Interviewer: The target is UPF0301 protein V22_29450 from Planctomycetaceae, with this sequence: MFESLRGQYLIAGRHLEDPNFFRTVVLLVEDNEQGTMGFVVNRPTDVEVRQALEGHFEVPELDDPVFYGGPVEPSALFVLHNLPEYSDGEVPVLGGLYLGNSAEMFERIVESAAAGAAEMQFRIFAGCAGWGPSQLKGELDRGDWHVVDAESAELFESDPYMQWERLLNRVSKKRYILPDYPGNPEWN

The starting minibinder is: EIEELREQAEEVEEQMEEVEEEMEELEEEMEEGDGGAFVRYVAKRYKLMFLIIIYIILQRKLEQQ

Designer: All structures and binding effects here are computed, not measured.

Interviewer: The first trial makes the binder mutations F38L+I57T. Phe38 rests against the target's Asn32, Gln34 and Gly35, and Ile57 against its Phe57. What happens?

Designer: Predicted binding is much weaker. Leu38 keeps only Gln34, and Thr57 merely grazes target His56. Both smaller side chains give up packing, which probably explains the drop.

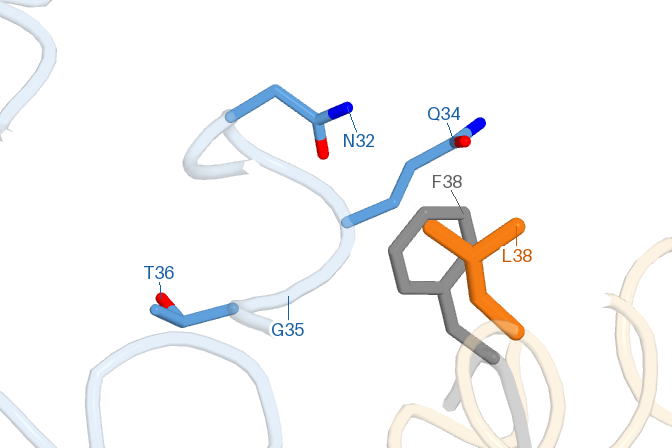
F38L beside target Asn32, Gln34 and Gly35, with the old side chain gray, the new one orange and the target blue. Throughout, dashed lines are the polar contacts of just the one model drawn; only those that persist from model to model count as bonds in the text.

Interviewer: What about K44I+F50W? Lys44 forms a salt bridge with target Glu73, while Phe50 sits against target Leu53, Leu77 and Phe106.

Designer: This is expected to be a weaker binder. Ile44 still touches Glu73 but cannot pair with its charge, and Trp50 adds target Phe57. The lost salt bridge may outweigh the extra contact.

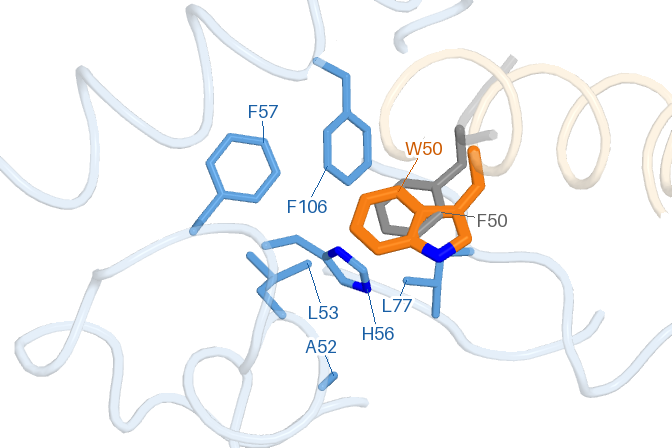
F50W among target Leu53, Phe57, Leu77 and Phe106.

Interviewer: Next is F38L+I52K. Phe38 lies along the target's Asn32, Gln34 and Gly35, and Ile52 meets its Ala103.

Designer: Predicted binding is far weaker, and the binder cannot be placed reliably, so there are no contacts to read. F38L is common to both large drops, which casts suspicion on it without isolating it.

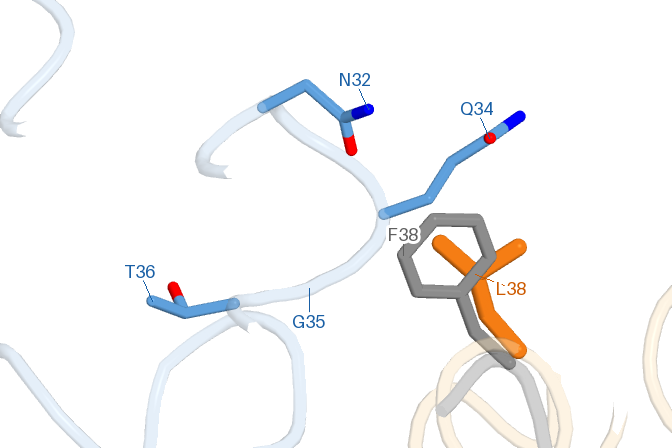
F38L near target Asn32, Gln34, Gly35 and Thr36.

Interviewer: And M49L+R60N? Met49 touches target Asn101 and Ser102, and Arg60 pairs with target Glu107.

Designer: Predicted binding weakens. Leu49 retains only Asn101, Asn60 finds no lasting partner, and binder Ile53 loses Glu107. Shorter side chains seem to lack the reach, and asparagine also lacks the charge.

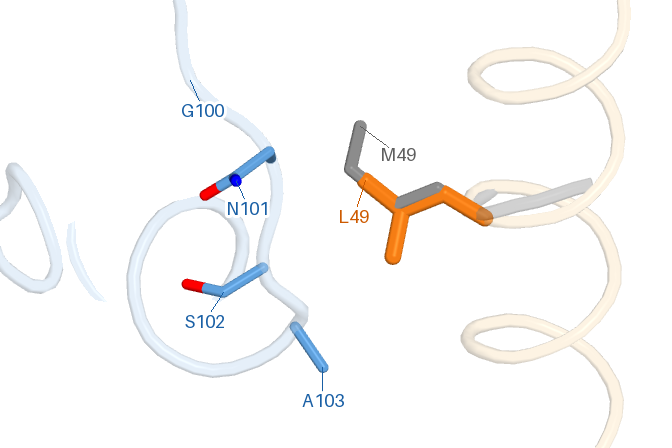
M49L beside target Asn101, Ser102 and Ala103.

Interviewer: In R40E+F50A, Arg40 only brushes target Val72 and Glu73, while Phe50 contacts target Leu53, Leu77 and Phe106.

Designer: The expected result is a much weaker binder, with no dependable placement. Alanine offers neither bulk nor a side-chain hydrogen bond, and Glu40 could repel Glu73, but both explanations are conjecture.

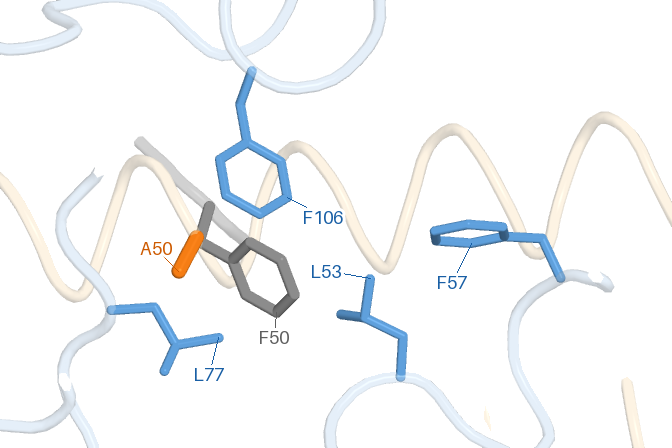
F50A with target Leu53, Phe57, Leu77 and Phe106.

Interviewer: How does G35A+K61E fare? The binder's loop residue Gly35 skims target Gln34 and Trp131 through Pro133, and Lys61 skims target His56.

Designer: Predicted binding is about the same, so the parent stays. Ala35 remains marginal and Glu61 makes no stable contact. Both positions appear peripheral.

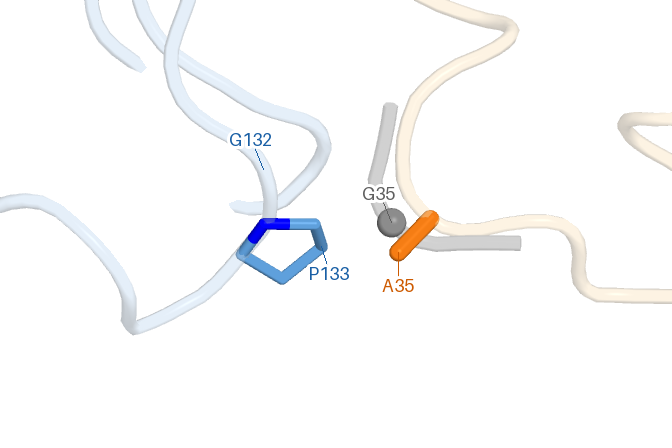
G35A next to target Gly132 and Pro133.

Interviewer: Now I53L+I57V. Ile53 leans on target Ala103 and Glu107, and Ile57 on target Phe57.

Designer: Predicted binding is stronger, and this becomes the parent. Leu53 keeps its partners and adds target Phe57 and Phe106, while Val57 holds Phe57. Binder Lys47 also gains a salt bridge to target Glu73. Leucine branches farther from the backbone, which may help it reach the aromatic rings, though the mutations share the credit.

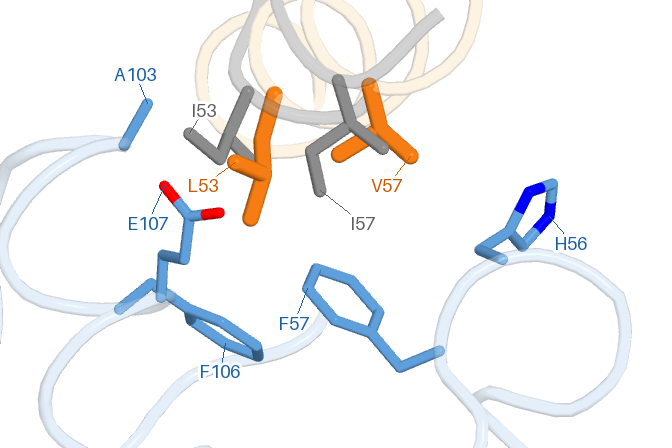
I53L+I57V against target Phe57, Ala103, Phe106 and Glu107.

Interviewer: On that parent comes M49R+V57W. Met49 covers target Asn101, Ser102 and Ala103, and Val57 touches target Phe57.

Designer: It is expected to be a weaker binder. Arg49 hardly reaches Asn101, and the much larger Trp57 gains no partner beyond Phe57. Losing methionine's flexible nonpolar packing is a plausible cause.

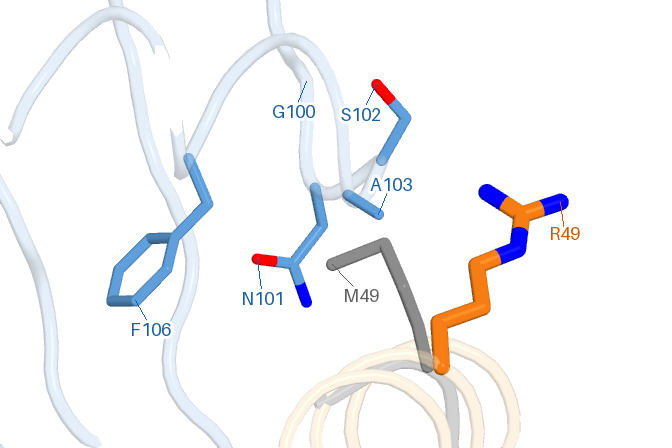
M49R by target Asn101, Ser102 and Ala103.

Interviewer: What of L53R+I54M? Leu53 nestles among target Phe57, Ala103, Phe106 and Glu107, and Ile54 lies on target His56.

Designer: Predicted binding is weaker. Met54 keeps His56, and Arg53 forms a salt bridge with Glu107 but leaves both phenylalanines. Binder Arg60 loses its own bridge to Glu107, and Val57 loses Phe57. The new arginine seems to displace an existing charge pair while sacrificing packing.

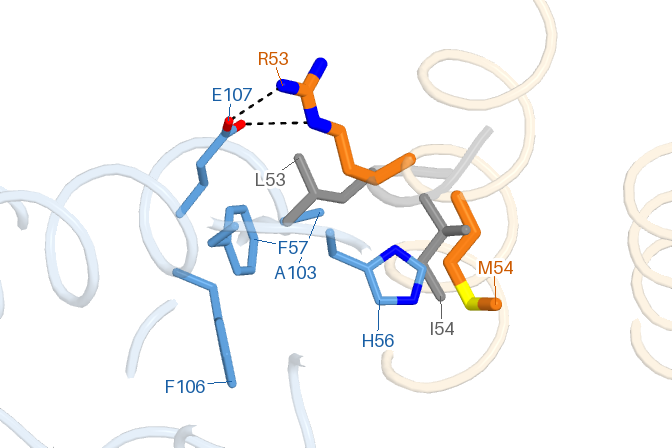
L53R+I54M with target His56, Phe57, Phe106 and Glu107.

Interviewer: Then R40I+R60K. Arg40 has only a glancing contact with target Val72, whereas Arg60 bridges to target Glu107.

Designer: Here too, predicted binding is weaker. Ile40 stays at the fringe, Lys60 fails to hold Glu107, and binder Lys47 loses its bridge to target Glu73. Positive charge alone seems insufficient at 60, where arginine's longer reach may matter.

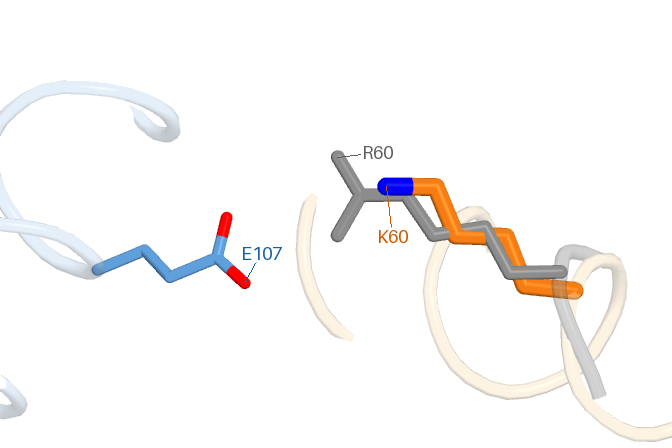
R60K and target Glu107.

Interviewer: Consider Y46F+L53E. Tyr46 contacts target Phe78, Leu99 and Asn101, and Leu53 contacts target Phe57, Ala103, Phe106 and Glu107.

Designer: Predicted binding is essentially unchanged, and the parent is kept. Phe46 preserves the same partners, suggesting the hydroxyl is dispensable. Unlike arginine, Glu53 stays against both phenylalanines, and it hydrogen-bonds to the target backbone at Met105, Phe106 and Glu107. That may offset its closeness to Glu107's negative charge.

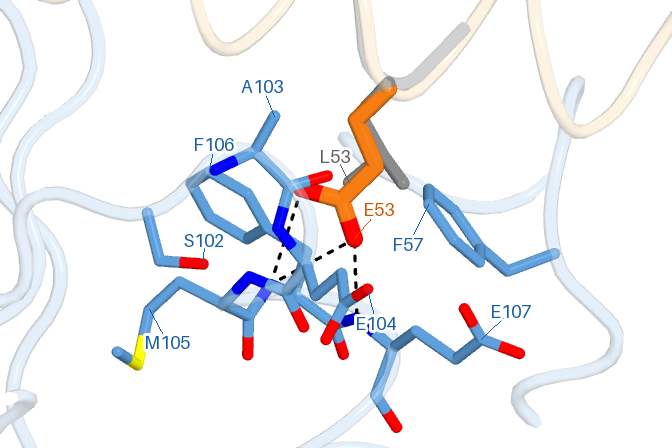
L53E beside target Phe57, Met105, Phe106 and Glu107.

Interviewer: What does V39L+I54V do? Val39 sits on target Met37 and Gly130, and Ile54 on target His56.

Designer: It is expected to be a far weaker binder. Yet Leu39 and Val54 keep the same partners, so the contacts do not explain the loss.

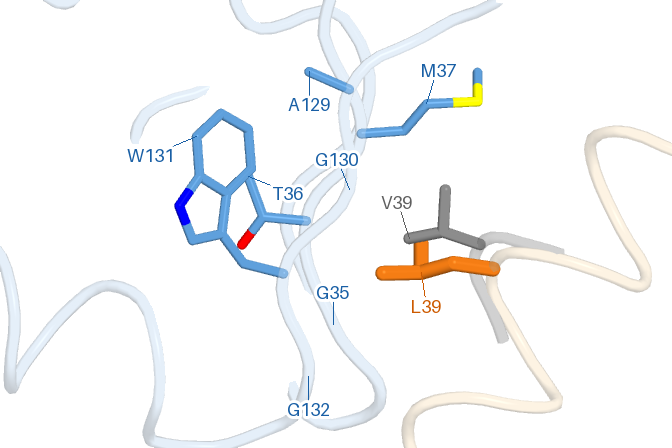
V39L near target Met37, Ala129 and Gly130.

Interviewer: And V39L+V42M? Both valines touch target Met37, with Val39 also on target Gly130.

Designer: Predicted binding is again much weaker. Leu39 spreads to target Val72, Cys128 and Ala129, and Met42 adds target Glu30, so the design touches more and still loses ground. V39L appears in both of these trials, hinting that the site suits a compact side chain.

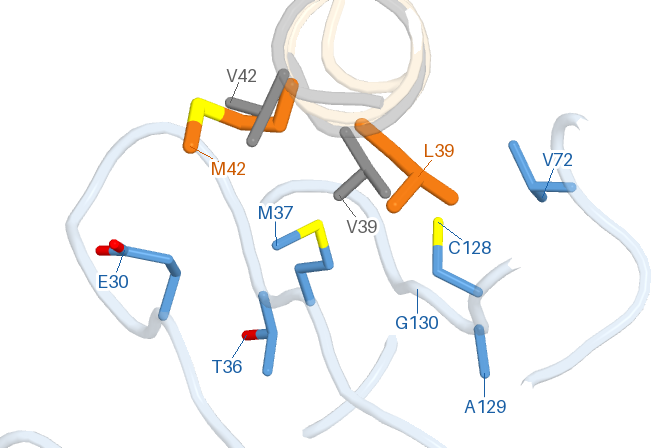
V39L+V42M with target Glu30, Met37, Val72 and Gly130.

Interviewer: Next, G36L+F50N. Gly36, in the binder's loop, has no regular partner, and Phe50 rests on target Leu53, Leu77 and Phe106.

Designer: This is expected to be a stronger binder, and it takes over as the parent. Leu36 settles against target Gly130 and Trp131. Asn50 gives up target Leu53 and Phe106 but stays on Leu77 and hydrogen-bonds to its backbone. Binder Lys47 loses its polar links to target Glu73 and Ser75, though it still touches Ser75. The new loop contact and backbone bond probably outweigh these losses, but their shares are unknown.

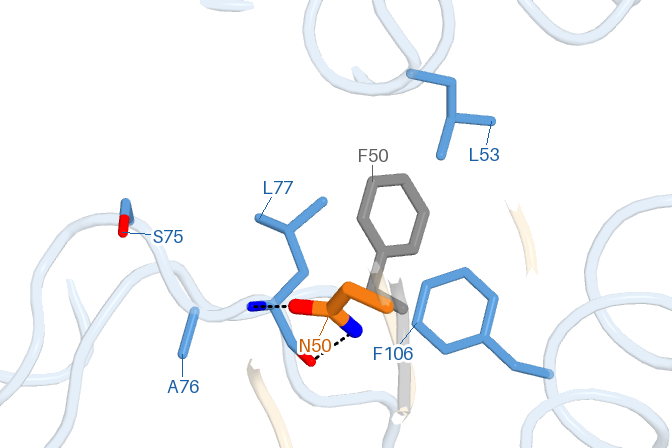
F50N beside target Leu53, Leu77 and Phe106.

Interviewer: How about L36M+I54V? Leu36 lies against target Gly130 and Trp131, and Ile54 against target His56.

Designer: Predicted binding holds level, so the parent remains. Met36 and Val54 keep those contacts, as similar nonpolar residues might. Since I54V is tolerated here, V39L looks the likelier cause of the drop with V39L+I54V.

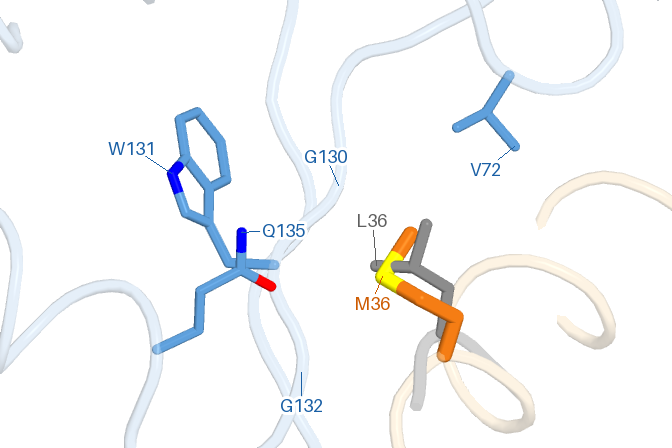
L36M next to target Gly130 and Trp131.

Interviewer: And M30K+V57T? Met30, in the first helix, just brushes target Gln34, and Val57 touches target Phe57.

Designer: Predicted binding is much the same, and neither mutation is kept. Lys30 still only brushes Gln34, and Thr57 has no persistent contact. Position 57 seems to contribute little in this parent, which points further toward F38L in the first trial.

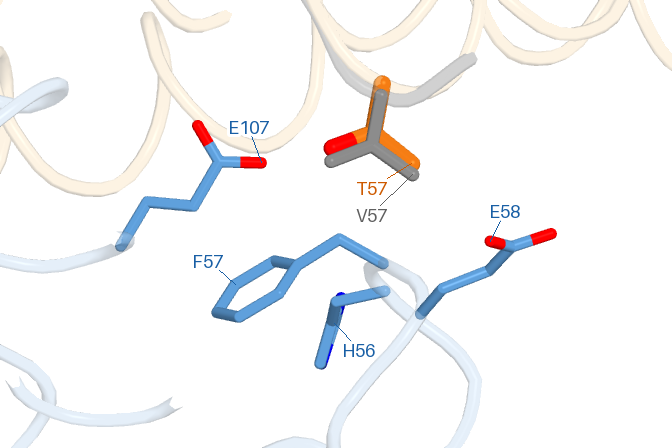
V57T near target His56 and Phe57.

Interviewer: Which design comes out best overall?

Designer: The one carrying G36L+F50N+I53L+I57V. Its modelled interface is confident, and its predicted binding is stronger than the starting design's. Its sequence is: EIEELREQAEEVEEQMEEVEEEMEELEEEMEEGDGLAFVRYVAKRYKLMNLILIYIVLQRKLEQQ

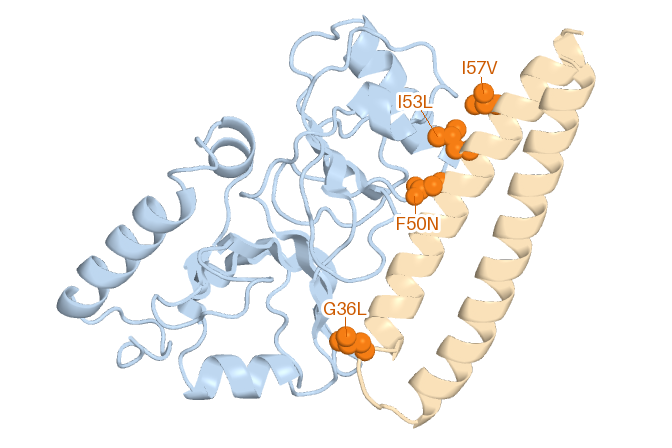
The final complex, with the target pale blue, the binder pale orange and the side chains that differ from the start as orange spheres.

Interviewer: What does this target want from a binder?

Designer: The predictions favor an interface carried by the second helix and the loop before it, though paired mutations make each assignment tentative. Near target Gly130 and Trp131, they favor leucine or methionine at binder position 36. Phe38 should stay against target Asn32 through Gly35, with compact valines at 39 and 42 on target Met37.

Along the helix, they favor Lys44 paired with target Glu73, an aromatic ring at 46 on target Phe78 and Leu99, and Met49 by target Asn101. Asparagine at 50, alongside Leu36, offers a bond to the backbone of target Leu77. Position 53 should reach target Phe57 and Phe106, as leucine does, with modest nonpolar residues at 52 and 54, and Arg60 paired with target Glu107.

The changes to avoid are leucine at 38 or 39, alanine at 50, arginine at 49 or 53, and replacing Lys44 or Arg60. All appear in designs with weaker predicted binding, some of which touch more of the target.